The target is a partial integrase from Acetobacter.

Target sequence: MLRVRGTTYHFRRIVPPTLRAALNRREIWVSLKTGYQNEARKRASLLHARTTELFMQTLSVLAEPDALSRLEGLRVSLRD

Starting minibinder sequence: SKKKKKIEKLLVKLIILQLKFLQKIIDALDEVASKGKGEGAKKKAEKKIKKAREEHEEAEEEILEELKEALQD

In silico complex, binder last:
């Protein structure tokens, strides 16, 4: 989600409820460091995909008994 | 229980580490794309990204190793 704060765009993502206590926050804010909307959209799309993968893989590891194979998926998603 | 809490703490550390790394990447790319500072700025940004990736991979590997050990117990 794009939001303007001052002269730059910011990415906002709501933290899944199960992770909020562990992260001690309800949402993530990341500065996109640009005032250009087209550039901001590209960076926000990347962050959205990455945080989605990160949240899904984290929840998967916490829920599944075979977490070791889930770790490899998490490592791959972190490499980009 | 105690094992699950340890795993949760390590995963939280990994999330925070990844978010910091992504912010560093965005910072370096912004210096190149929005300012047009020429060849020197591109080289400086590439060096920053390479250094940040090396530091991130080292820290990430330590956390992943601890996770692997915790999951095997």
């Amino acid at each position: 989600m794009l939001r303007v704060r001052g002269t730059t765009y910011h990415f906002r993502r709501i933290v899944p409820p199960t992770l909020r206590a562990a992260l001690n926050r309800r949402e993530i804010w990341v500065s996109l460091k640009t005032g250009y909307q087209n550039e901001a959209r590209k960076r926000a799309s990347l962050l959205h995909a990455r945080t989605t993968e990160l949240f899904m893989q984290t929840l998967s590891v916490l829920a599944e008994p075979d977490a070791l194979s889930r770790l490899e998926g998490l490592r791959v998603s972190l490499r980009d | 229980s105690k094992k699950k809490k340890k795993i949760e703490k390590l995963l939280v550390k990994l999330i925070i580490l990844q978010l910091k790394f992504l912010q560093k990447i965005i910072d370096a790319l912004d210096e190149v794309a929005s300012k047009g500072k020429g060849e020197g700025a591109k080289k400086k940004a590439e060096k920053k990204i390479k250094k940040a990736r090396e530091e991130h991979e080292e820290a990430e590997e330590e956390i992943l190793e601890e996770l692997k050990e915790a999951l095997q117990d």

Every structure and binding outcome that follows is predicted by computation rather than measured.

We begin with L11Q/I26T, a design predicted to bind more weakly than the starting binder. Both substitutions put a polar side chain in place of a hydrophobic one in the binder's first helix. Neither design can be placed reliably on the target, so we have no contacts to explain the difference. The starting sequence remains the template, the best design so far and the one we build on.

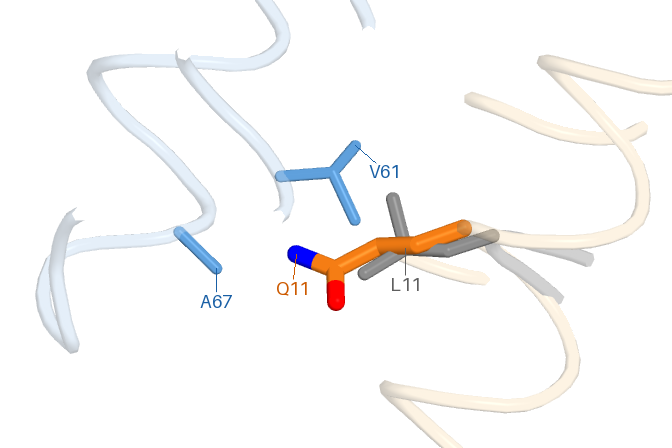
L11Q near target V61 and A67, with the old binder laid onto the new pose, the old side chain gray, the new one orange and target residues blue. Dashes in these pictures mark polar contacts in a single prediction; the text counts only contacts that most of the models share.

L64F, in the second helix, is predicted to strengthen binding. With leucine, the binder's position was uncertain. With phenylalanine, it settles into a defined pose, the ring lying against target L71, L74, R75 and L78. These residues line one face of a helix, and a broad, flat ring probably covers their hydrocarbon surfaces better than leucine can. This design becomes the template.

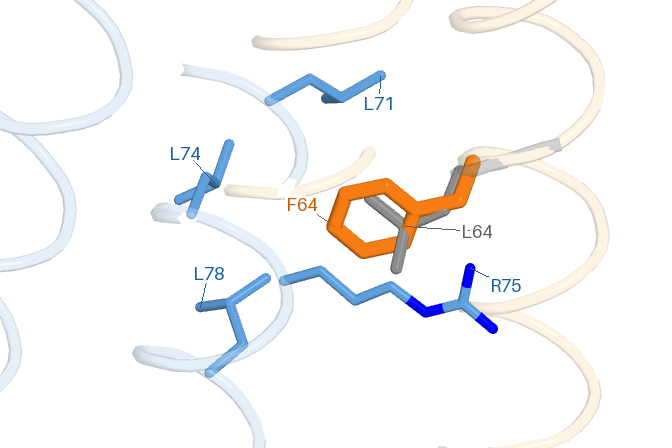
L64F with target L71, L74, R75 and L78.

Next comes Q23G/A33Y/L67V, a large predicted loss. In the template, binder Q23 grazes target V30, S31 and K33, binder A33 just reaches target R43, and binder L67 rests on target L71. After the substitutions, there is no longer a dependable pose. Glycine may loosen the first helix, tyrosine may be too bulky, or valine may fall short of the target leucine. We cannot separate these possibilities, and all three substitutions are dropped.

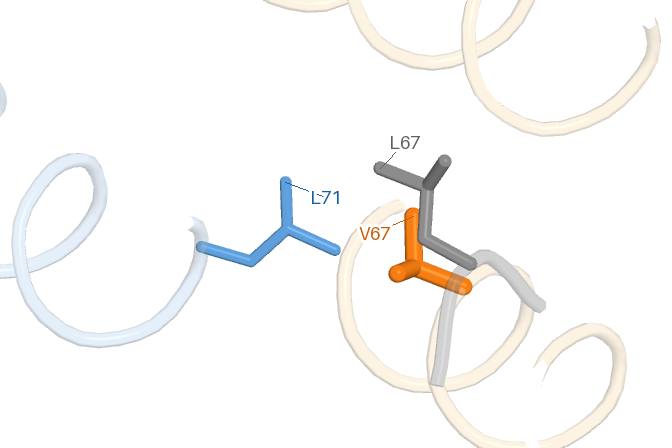
L67V beside target L71.

With K4R/L71I, we get a better predicted binder. At the start of the first helix, the old lysine only brushes target L62, whereas arginine lies against that residue and donates a hydrogen bond to its backbone. Near the end of the second helix, isoleucine meets the same partners as the leucine it replaces, target A67, L68 and L71. The hydrogen bond is the more visible change, but either substitution could contribute. We carry both forward.

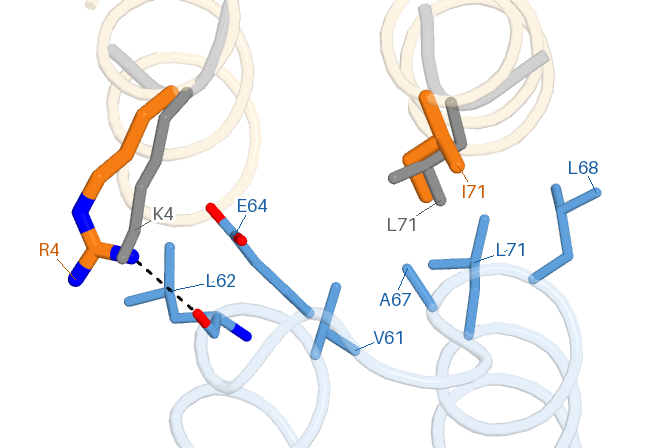
K4R and L71I with target V61, L62, E64, A67, L68 and L71.

I7L/K9Q leaves predicted binding about where it was. In the first helix, binder I7 makes glancing contact with target V61 and L62, and leucine there only skims L62. Binder position 9 has no consistent partner as either lysine or glutamine. Both positions appear to be peripheral, and the template stays as it is.

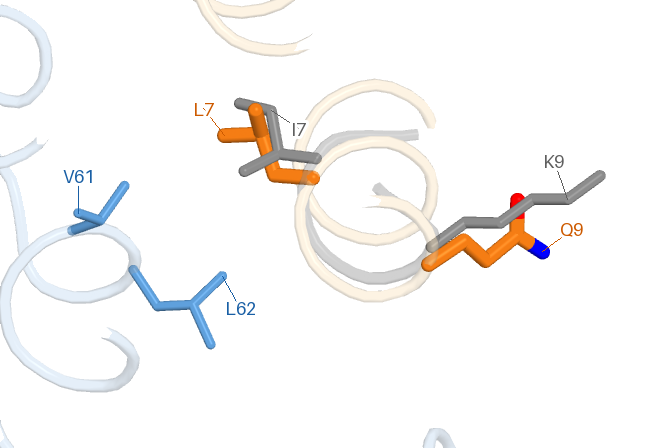
I7L and K9Q with target V61 and L62.

At the end of the second helix, Q72R makes no appreciable difference to predicted binding. Glutamine rests against target L68, while arginine hardly reaches it. Elsewhere, binder I15 picks up contact with target F55. These small shifts may offset each other, and we keep the glutamine.

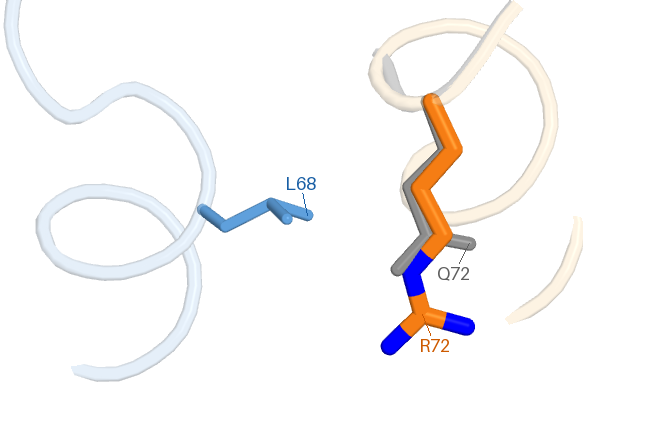
Q72R beside target L68.

I15V/E65D/I71K is predicted to weaken binding greatly. In the template, binder I15 sits in the first helix among target L23, L54 and T58, binder E65 lightly touches target R75, and binder I71 nestles against target A67, L68 and L71. The new design has no reliable placement at all. Shrinking one hydrophobic contact and putting a charge into another are both plausible causes, although neither is tested alone. We return to the template.

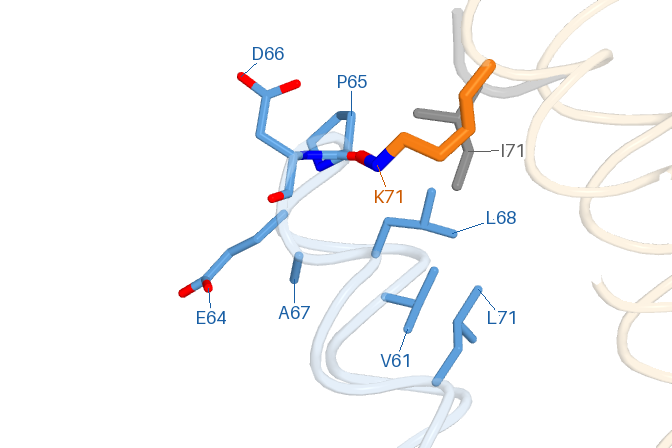
I71K with target V61, E64, P65, D66, A67, L68 and L71.

Now take F64W, which gives a poorer predicted binder. Tryptophan keeps target L71 and R75 and reaches target E72, but it gives up the phenylalanine's contacts with target L74 and L78. Farther along the second helix, binder I71 loses target A67 and binder Q72 loses target L68. Since phenylalanine outperforms both the smaller leucine and the larger tryptophan, this site seems to select for a particular size and shape. Binder F64 stays.

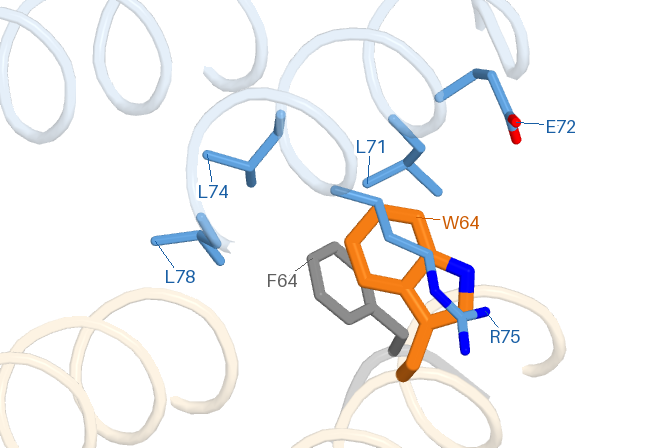
F64W with target L71, E72, L74, R75 and L78.

The design L11M/E57D/I71V is predicted to bind more weakly. At binder position 11, methionine retains target T58 and V61 but trades L62 for L74. In the second helix, binder E57 has no regular partner, and aspartate only grazes target R79. At binder position 71, valine keeps target L68 and L71 but exchanges A67 for P65 and D66. Meanwhile, binder I15 loses target L54 and binder F64 loses target L78. The hydrophobic surfaces seem to fit together less well, though we cannot blame any one substitution. None is kept.

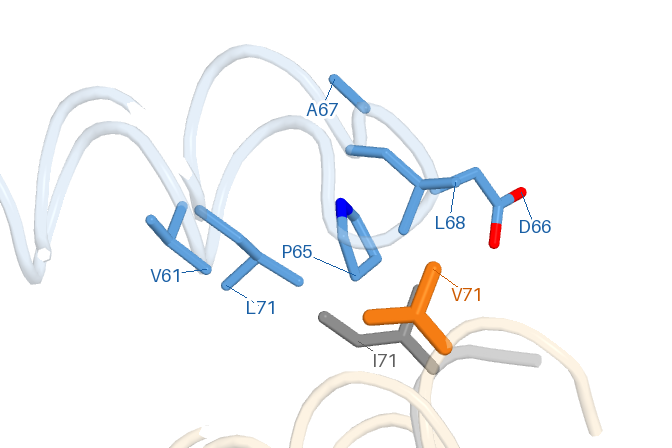
I71V with target V61, P65, D66, A67, L68 and L71.

K9Q/V12A, in the first helix, brings a predicted gain. Glutamine lightly touches target A22, where lysine had no lasting contact. Alanine lies against target A22 and L23, just as valine did, and binder I15 now reaches target F55. Alanine favors helices more than valine does, and its small size may let the binder sit closer. We saw K9Q earlier in a neutral pair, which hints that V12A matters more, but does not establish it. Both enter the template.

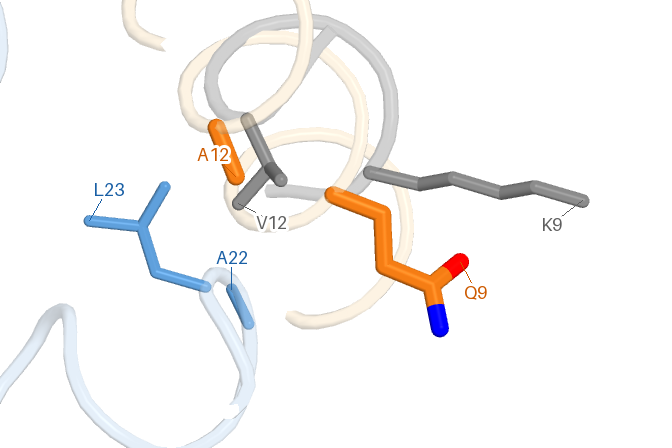
K9Q and V12A with target A22 and L23.

Farther along the same helix, I26V is predicted to bind more tightly. Isoleucine contacts target L32 and K33. Valine, though a carbon smaller, keeps both and adds target L47. A turn away, binder D30 forms a salt bridge with target R43, while binder E60 loses contact with target L78. The smaller side chain probably lets this end of the helix seat more snugly, and we carry it forward.

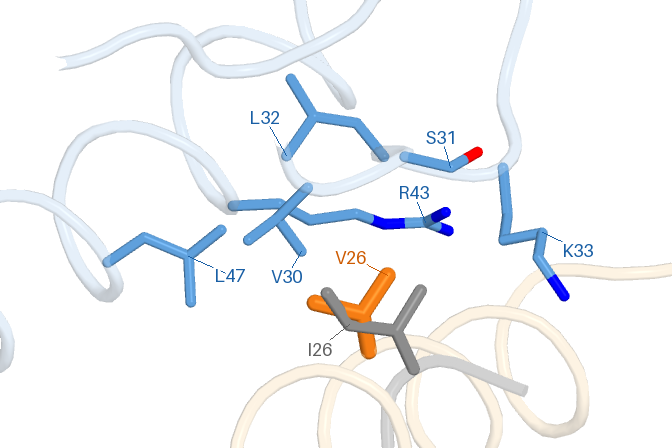
I26V with target V30, S31, L32, K33, R43 and L47.

At that same position, V26L produces a large predicted loss. Leucine keeps target K33 but leaves L32 and L47 for R43. The salt bridge from binder D30 to target R43 disappears. In the second helix, binder E57 loses its packing against target R79 and binder E61 its salt bridge to that residue, although binder E60 regains target L78. Leucine and isoleucine are the same size, so shape is the likely issue: valine and isoleucine both branch next to the backbone, while leucine carries its bulk farther out. The template keeps valine.

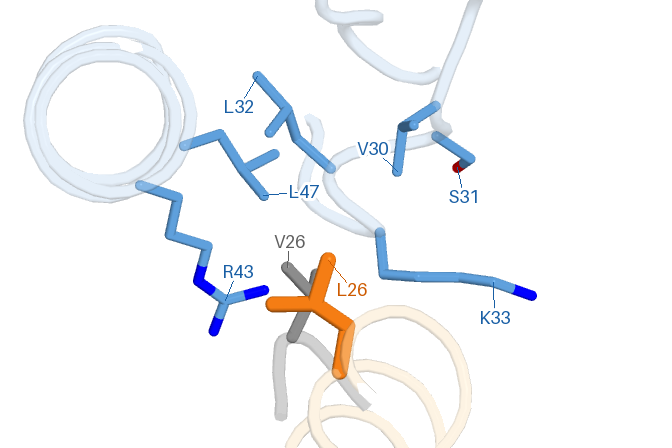
V26L with target V30, S31, L32, K33, R43 and L47.

I16E/L29M/K68A is predicted to strengthen binding. In the first helix, binder E16 preserves the isoleucine's contact with target L23 and adds a salt bridge to target R25. Binder M29 lies along target K42 and R43, where leucine only skimmed target R43 and L46. In the second helix, K68A removes a positive charge close to target R75, leaving an alanine in light contact with target L68 and L71. Binder L14 also gains target L74 and L78. Added attraction, closer packing and relief from repulsion could each help, and the three substitutions join the template together.

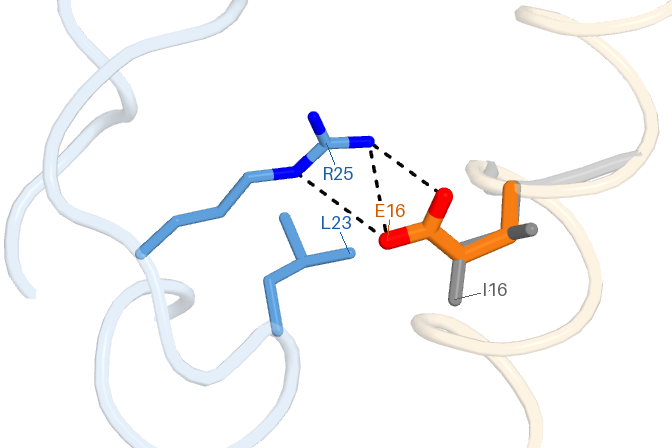
I16E with target L23 and R25.

With E66Q, predicted binding is essentially unchanged. Neither glutamate nor glutamine at this second-helix position makes a persistent contact with the target, which is presumably why removing the charge matters so little. The substitution is not retained.

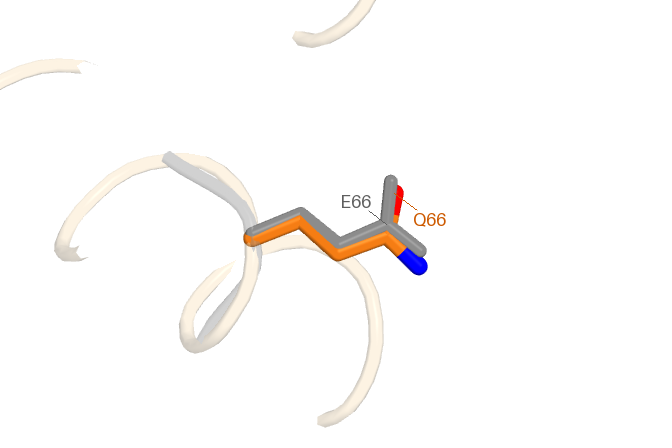
E66Q, with no target residue close enough to be drawn.

M29E makes a much poorer predicted binder. You might expect glutamate to suit target K42 and R43, both positively charged. Yet where methionine lies against both, glutamate scarcely meets R43. Binder D30 also loses its packing and salt bridge with target R43, and binder V26 loses target L47, although binder E60 picks up target L78. The likely lesson is that the long hydrocarbon stems of lysine and arginine can call for a nonpolar partner. We keep methionine.

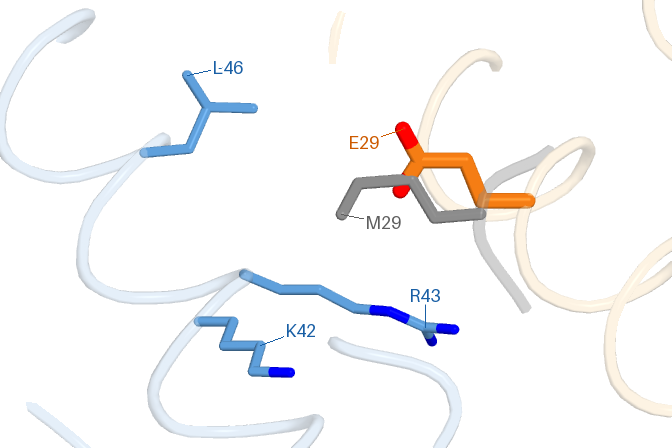
M29E with target K42, R43 and L46.

M29D/I71W is predicted to weaken binding sharply. Aspartate does form a salt bridge with target R43, but it gives up the methionine's packing and sits near the like charge of target E39. At binder position 71, tryptophan keeps target A67 and reaches V61, while losing target L68 and L71. The disturbance spreads: binder L14 loses target L74, binder Q72 loses target L68, binder I15 trades target F55 for L19, and binder E60 gains target L78. Either substitution could drive the loss, and neither is kept.

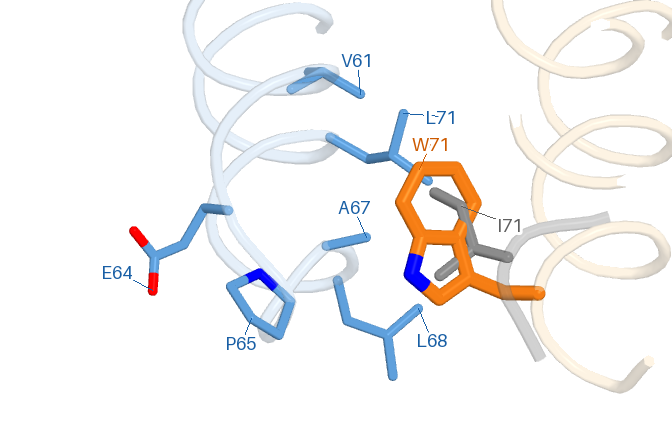
I71W with target V61, E64, P65, A67, L68 and L71.

Q23E, in the first helix, is predicted to bind about as tightly as the template. Glutamine rests on target V30 and hydrogen bonds to the backbone of target S31. Glutamate loses that bond and only brushes V30, while binder R53 gains a hydrogen bond to the backbone of target D80. The changes may balance out, and glutamine stays.

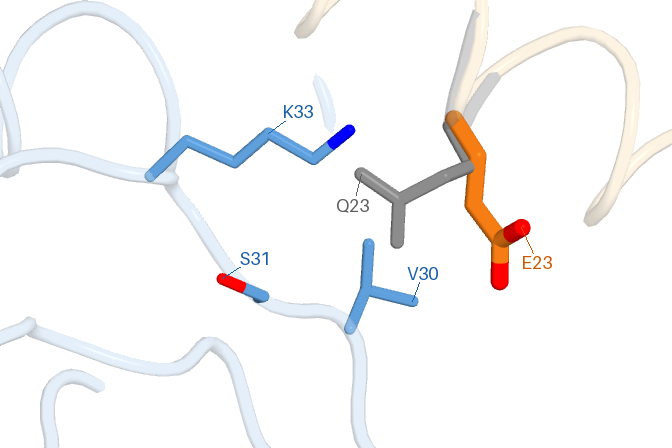
Q23E with target V30, S31 and K33.

The best design overall is therefore the template carrying K4R/K9Q/V12A/I16E/I26V/L29M/L64F/K68A/L71I. It is a far better predicted binder than the starting sequence, and its interface is modelled with confidence.

Final minibinder sequence: SKKRKKIEQLLAKLIELQLKFLQKIVDAMDEVASKGKGEGAKKKAEKKIKKAREEHEEAEEEIFEELAEAIQD

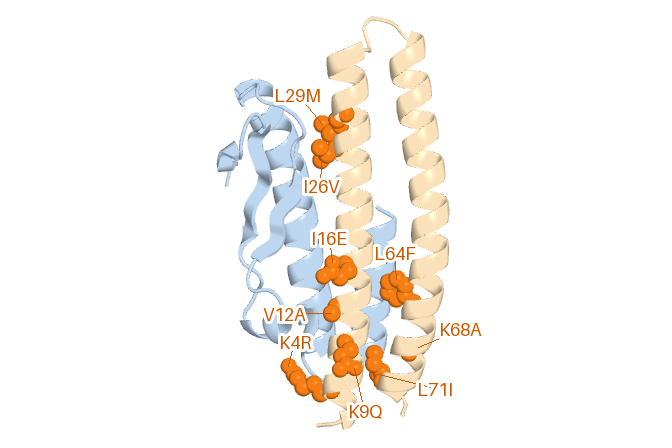
The whole final complex, with the target pale blue, the binder pale orange and the side chains that differ from the start as orange spheres.

So what does this target want from a binder? The predictions favor a hydrophobic face across two helices, with side chains closely matched in shape. On the second helix, that means phenylalanine at position 64 against target L71, L74, R75 and L78, supported by binder L67 and I71. On the first helix, binder L11, L14 and I15 cover a largely nonpolar surface, with a small alanine beside them at position 12. Farther along, valine at position 26 fits target L32, K33 and L47, and methionine at position 29 lies along target K42 and R43. The evidence is most direct for binder positions 26, 29 and 64, where substitutions are tested singly.

Around that face, the favored design has complementary polar groups. Binder R4 bonds to the backbone of target L62, and acidic binder residues meet basic target ones: E16 with R25, D27 with K33, D30 with R43, and E61 with R75 and R79.

The predictions argue against leucine or tryptophan at binder position 64, leucine at 26, and an acid at 29, despite the positive charges nearby. More tentatively, because these substitutions come in groups, they disfavor a positive charge at binder position 68, smaller side chains at 15 and 67, and a charged, smaller or much bulkier replacement for the isoleucine at 71.